Interviewer: The target is a DUF5343 domain-containing protein from Candidatus Faecousia sp.: MAEDKNKASYPMIPESNWWSMRNQFSKTLPSTVSVNYLKTLLALATDQAARNILSPLKSLGILDDDGHPTDLANLWRTDSTYGKACETMLNAIYPPELLGNL

The starting minibinder is: MTKEEKRKLYRKRALKLFKKLSKAVKKYVKENPNLTKEEKKVLDDFEKFYKEHIVPSLVDLLMATDGKFNEDDGFALLPLDALKEVLKR

The predicted pose of the binder on its target:
Amino acid sequence: MAEDKNKASYPMIPESNWWSMRNQFSKTLPSTVSVNYLKTLLALATDQAARNILSPLKSLGILDDDGHPTDLANLWRTDSTYGKACETMLNAIYPPELLGNL
Amino acid sequence: MTKEEKRKLYRKRALKLFKKLSKAVKKYVKENPNLTKEEKKVLDDFEKFYKEHIVPSLVDLLMATDGKFNEDDGFALLPLDALKEVLKR
């Protein structure tokens, strides 16, 4: 709680976009996720709509600051390690006391 | 509409999303009777955290966007599905 100073910056990704991105990543991992990549993949009308998806993907650690998929993206896109990726993201976002010793 | 009236309206919208989460948690617990006491506690604590912290944060976002943020397709901090994956191991 004391370490979370960014209430308004809690990562928020529409559920449909979360699964669309993961499904695409499981088929083909792009070298870079750009605004245009997101607009095409997710049928977004504006650059700002794409930036609104790009920002939480960076905050979660799936993409680096330059929009390149990370090691976490490889765990996230793979069924056998999806749970490990989710655990990593939850531990990075949620206060430690919330998750206990899971 | 006054600022106070807007905030009350947006809180109702945010609580509707919370109720969907609460219903999903209850369904998951019912369908998974083998959950340990500690696993059930994590789900309960997450639900409380969502109500106490995520709902107010969503209200602030709705205020900042003049009600234009679409919370019905929003996903705060990872879905219940991510928690379910962690609990499965």

How does it sit?

Designer: Every structure and outcome here is computed, with no measurement behind it. The binder's second helix lays Val42, Phe46 and Phe49 along a hydrophobic stretch of the target, from Tyr94 to Leu102. Its third helix meets the target's Tyr82, Glu87 and Leu90, while its loop residue Asp73 hydrogen-bonds to the target's Ser16.

Interviewer: The first step mutates the binder's third helix. In the model, does V86Y tighten or loosen the complex?

Designer: It loosens it. Val86 rests against the target's Glu87 and Leu90, and with tyrosine no reliable pose emerges. The ring may be too bulky.

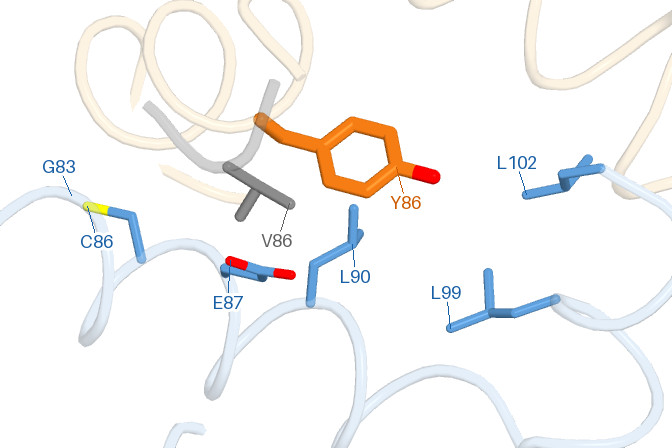
V86Y near the target's Glu87 and Leu90, with the old side chain gray, the new one orange and target residues blue. Here and below, any dashes link polar atoms that lie close in one sampled model; the text counts only contacts that most of the models share.

Interviewer: L83H: keep or toss?

Designer: Toss; predicted binding worsens. The binder's Leu83 lies against the target's Leu90, and histidine leaves the placement uncertain. A polar ring probably suits that greasy surface poorly.

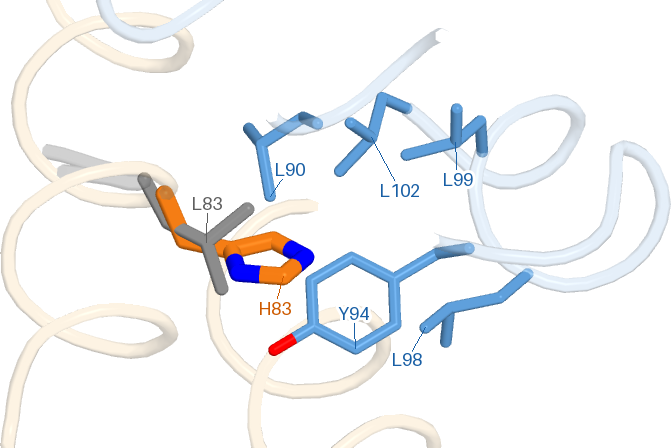
L83H with the target's Leu90, Tyr94 and Leu99.

Interviewer: Can a variant with E38D, L58Y, D81N and E85G out-bind the starting design?

Designer: Yes, by a large predicted margin, so all four carry forward. Asn81 settles against the target's Glu15, where aspartate might be repelled. Gly85 only grazes the target's Tyr82 and Gly83, where glutamate sat snugly. Tyr58 keeps the contact with the target's Met12, and Asp38 newly brushes its Leu102. The binder's Phe46 gains the target's Leu99, though the hydrogen bond to Ser16 goes. No single mutation can take the credit.

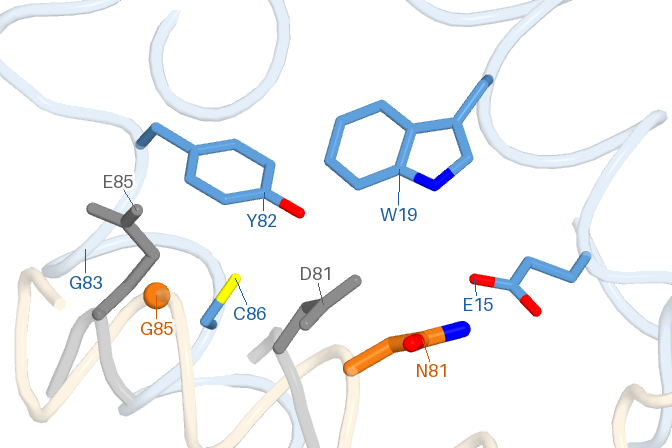
E85G and D81N with the target's Glu15, Tyr82 and Gly83.

Interviewer: Does A82G tighten or loosen the modelled complex?

Designer: It loosens it. The binder's Ala82 nestles against the target's Cys86 and Leu90, which glycine hardly reaches, and the binder's Leu78 loses the target's Leu60. Even a methyl group seems useful here.

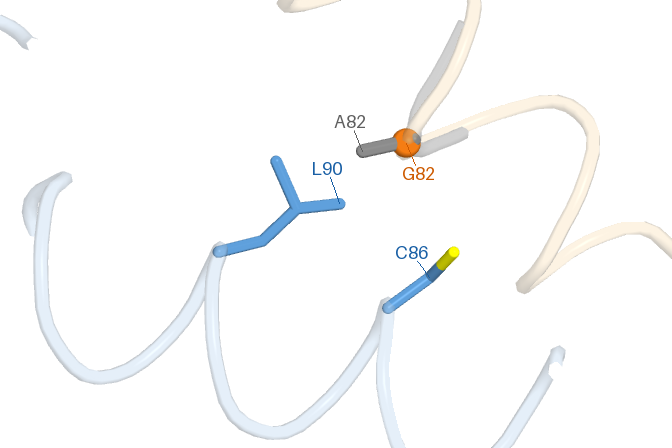
A82G with the target's Cys86 and Leu90.

Interviewer: Keep or toss P79F?

Designer: Toss; computed binding worsens. Phenylalanine presses against the target's Leu90 and Tyr94, which proline only skims, but the binder's Phe46 loses the target's Leu90, Leu98 and Leu99. The new ring apparently disturbs its neighbour.

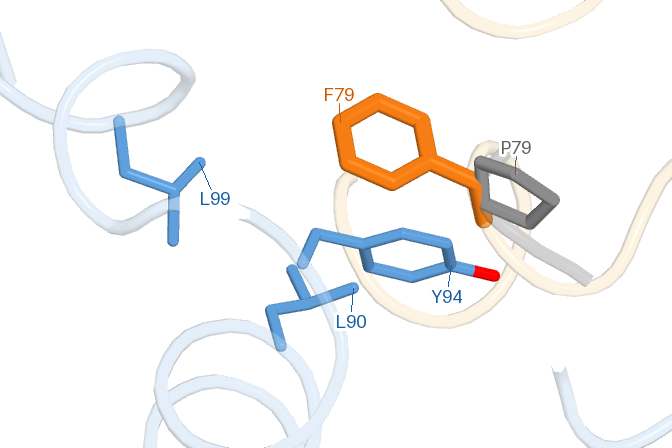
P79F with the target's Leu90, Tyr94 and Leu99.

Interviewer: Can F49I out-bind the best design so far?

Designer: No, it is predicted to fall far short. The binder's Phe49 spans the target's Tyr10, Tyr94, Pro95 and Leu98. Isoleucine yields no dependable pose, suggesting that this patch needs a broad, flat ring.

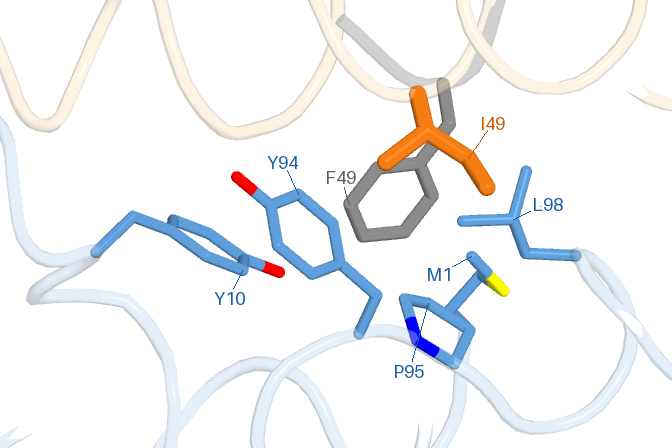
F49I with the target's Tyr10, Tyr94, Pro95 and Leu98.

Interviewer: Is the modelled complex tighter or looser with G85S?

Designer: Looser. Serine sits more firmly against the target's Tyr82 than glycine does, and contacts appear elsewhere, but the binder's Phe46 again loses the target's Leu90, Leu98 and Leu99. Glycine may let the helices approach more closely.

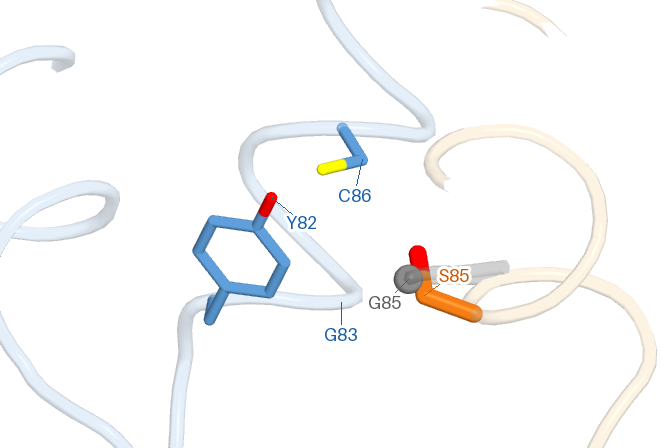
G85S with the target's Tyr82, Gly83 and Cys86.

Interviewer: V42Y, in the second helix: keep or toss?

Designer: Toss; predicted binding is much worse. The binder's Val42 fits against the target's Leu99 and Leu102, whereas tyrosine gives no trustworthy pose. Space is probably limited.

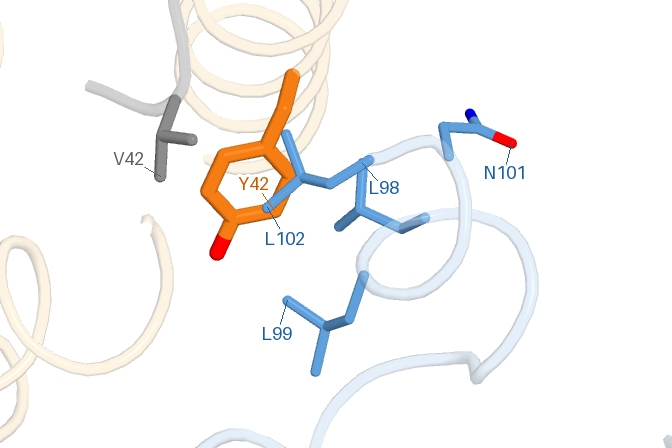
V42Y with the target's Leu99 and Leu102.

Interviewer: Can F49L, L61K, F75L and A82L together beat the best design so far?

Designer: No, the prediction falls far short. Leu49 loses the target's Tyr10, Tyr94 and Pro95, and Leu75 loses its Ile13 and Pro14. Lys61 makes no lasting contact, while Leu82 adds the target's Trp18 and Met89. Losing the rings may outweigh that gain.

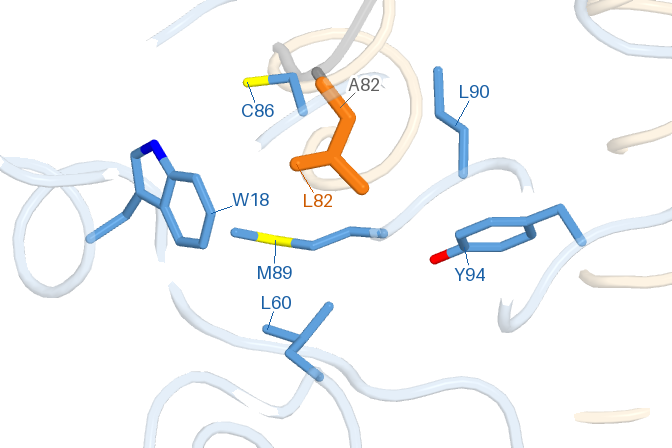
A82L with the target's Trp18, Cys86, Met89 and Leu90.

Interviewer: Do P56D, D73E, A82L and G85E tighten or loosen the modelled complex?

Designer: They loosen it greatly. Asp56 stays clear of the target, Glu73 brushes its Pro14, and Glu85 leans on its Tyr82 and Cys86. The binder shifts, and Leu82 reaches only what alanine did. Glu85 may prop the helices apart, but it isn't tested alone.

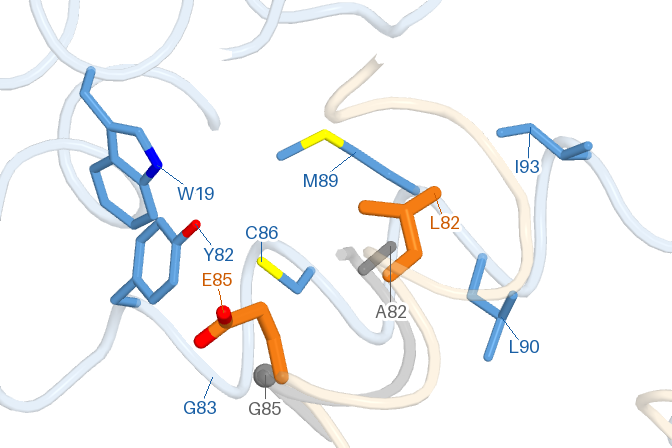
A82L and G85E with the target's Tyr82, Cys86 and Leu90.

Interviewer: And A82L by itself: keep or toss?

Designer: Keep; predicted binding improves, and it carries forward. Leucine retains the target's Cys86 and Leu90 and extends to its Trp18 and Met89, apparently filling a hydrophobic pocket, although the binder's Ile54 loses the target's Tyr94. So the earlier combinations probably suffer from their other mutations.

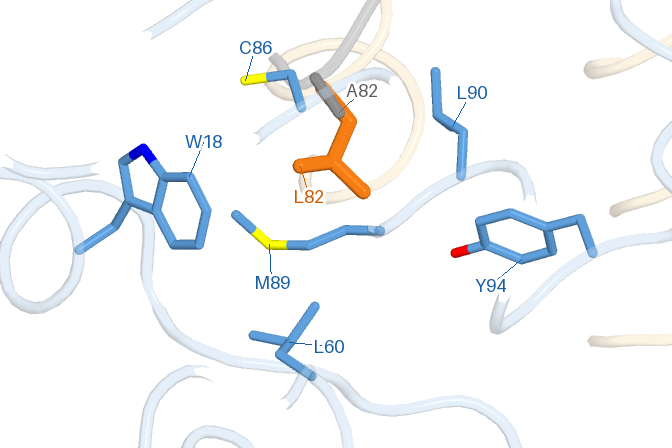
A82L with the target's Trp18, Cys86, Met89 and Leu90.

Interviewer: Can L61H out-bind this design?

Designer: No, they roughly tie in the model, so leucine stays. The binder's Leu61 merely grazes the target's Asn6, and histidine has no consistent partner. The position seems peripheral.

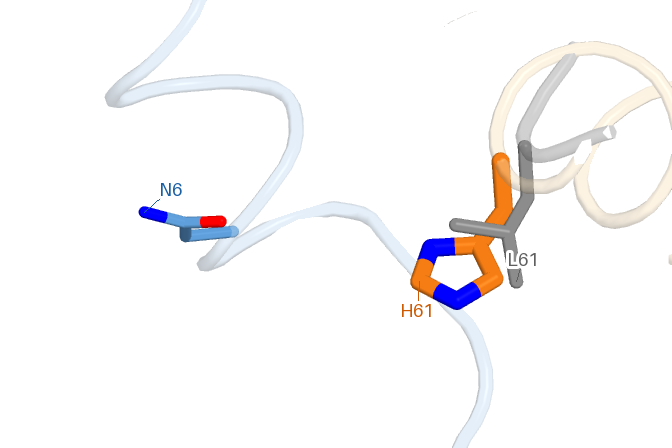
L61H with the target's Asn6.

Interviewer: Does P79W tighten or loosen the predicted complex?

Designer: It loosens it sharply. Proline and tryptophan both lie against the target's Tyr94, so the contacts don't explain it. Proline may help shape the binder's third helix.

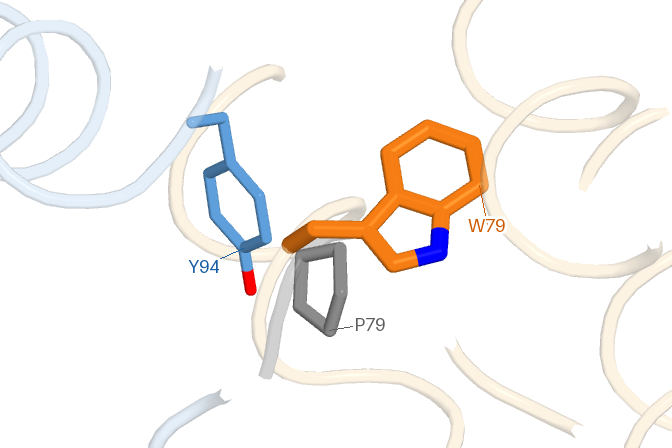
P79W with the target's Tyr94.

Interviewer: F49L, H53F, F69Y and G74P: keep or toss?

Designer: Toss; computed binding is far worse. Leu49 again gives up the target's Tyr10, Tyr94 and Pro95, although Phe53 picks up that proline. Tyr69 trades the target's Asn52 for Met12, and Pro74 loses glycine's light contacts. The binder's Asp73 nears the like-charged target Glu15, and its Phe46 loses much of its grip. The blame can't be divided.

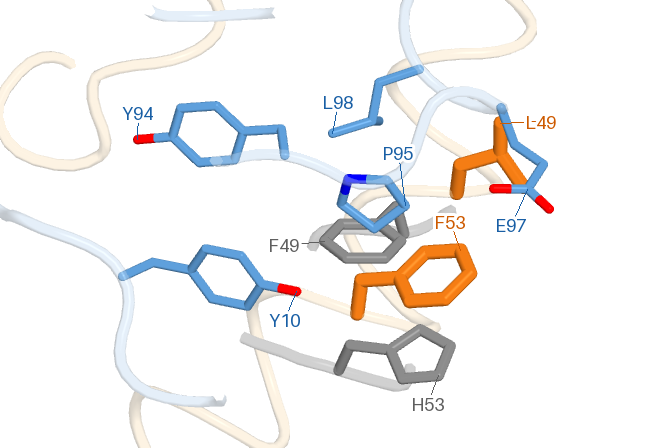
F49L and H53F with the target's Tyr10, Tyr94, Pro95 and Leu98.

Interviewer: Can H53V, I54Y, L83M and V86H out-bind the best design so far?

Designer: No, they fall far short, with no convincing predicted pose. The original residues touch the target's Tyr10 from the second helix and its Cys86, Glu87 and Leu90 from the third. A ring replacing Val86 is again a suspect, though not isolated.

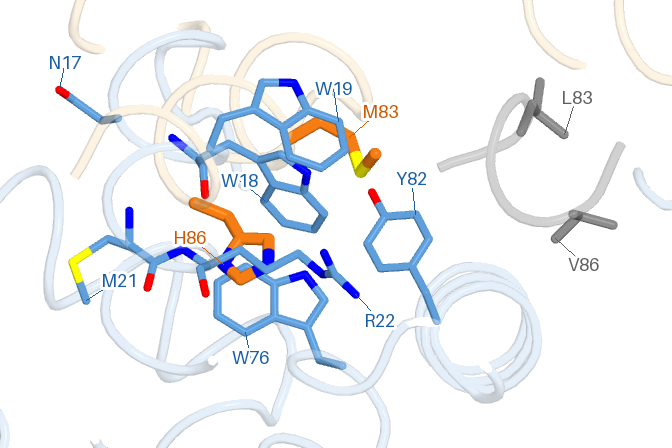
V86H and L83M, laid onto the earlier design's pose, with the target's Trp18, Trp19 and Tyr82.

Interviewer: Is the modelled complex tighter or looser with F46L, H53P, N81K and L82Y?

Designer: Much looser, and the placement becomes unreliable. The binder's Phe46 and Leu82 both make broad hydrophobic contacts around the target's Leu90, and its Asn81 meets the target's Glu15. All are replaced, and proline may distort the second helix, so the cause is unclear.

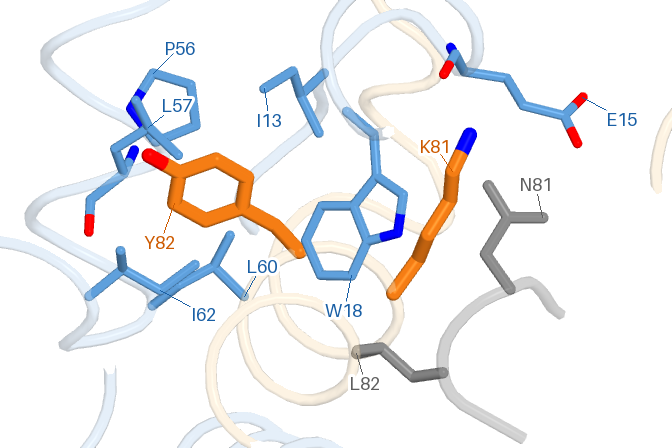
L82Y and N81K, laid onto the earlier design's pose, with the target's Glu15, Trp18 and Leu60.

Interviewer: Keep or toss L82I?

Designer: Toss; predicted binding worsens. Isoleucine retains the target's Trp18, Cys86 and Leu90 but misses its Met89, and the binder's Phe46 loses the target's Leu99. Branching nearer the backbone seems to fit less well.

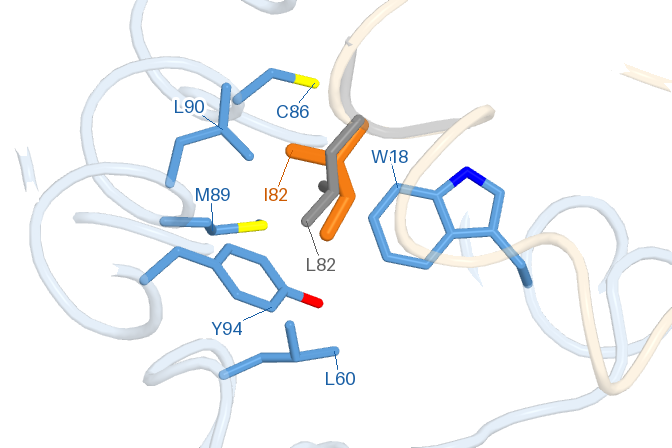
L82I with the target's Trp18, Cys86, Met89 and Leu90.

Interviewer: Can D45A out-bind the best design so far?

Designer: Yes, in the model it can, and it stays. Either side chain only skims the target's Leu98, but removing a charge beside that hydrophobic residue may help. The binder's Asp73 also gains hydrogen bonds to the target's Ser16, a distant change with no obvious cause.

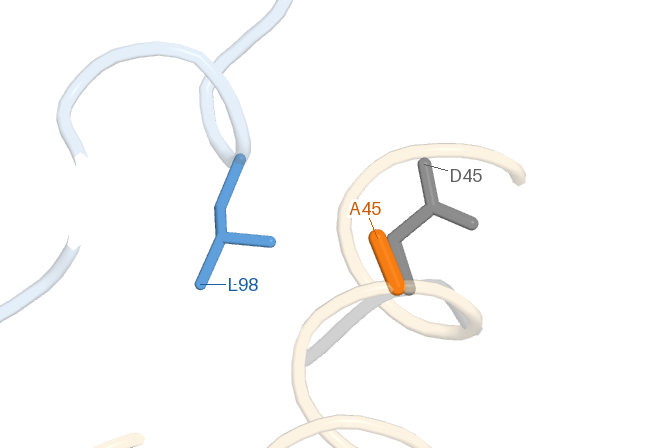
D45A with the target's Leu98.

Interviewer: Which design is best overall?

Designer: The one carrying E38D, D45A, L58Y, D81N, A82L and E85G, predicted with a confident interface to bind far better than the start: MTKEEKRKLYRKRALKLFKKLSKAVKKYVKENPNLTKDEKKVLDAFEKFYKEHIVPSYVDLLMATDGKFNEDDGFALLPLNLLKGVLKR

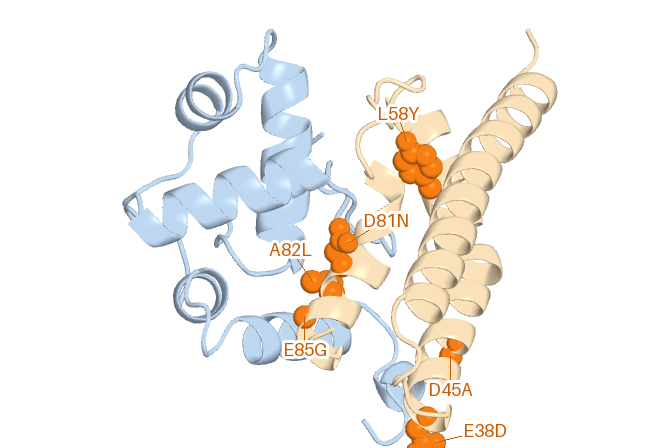
The final complex, with the target pale blue, the binder pale orange and side chains that differ from the start as orange spheres.

Interviewer: What does this target want from a binder?

Designer: The predictions favor well-fitted hydrophobic side chains. The binder's Phe46 and Phe49 cover the target's Tyr94 and Leu98, Phe75 and Leu78 meet its stretch from Pro11 to Pro14, and Leu82 fills the pocket by its Trp18 and Met89. Binder position 83 favors leucine, 42 and 86 compact valines, 79 proline, 85 glycine and 45 alanine, while Asp73 supplies hydrogen bonds. Avoid large rings at 42, 79 and 86, a polar ring at 83, losing the ring at 49, and new contacts that come at the expense of Phe46.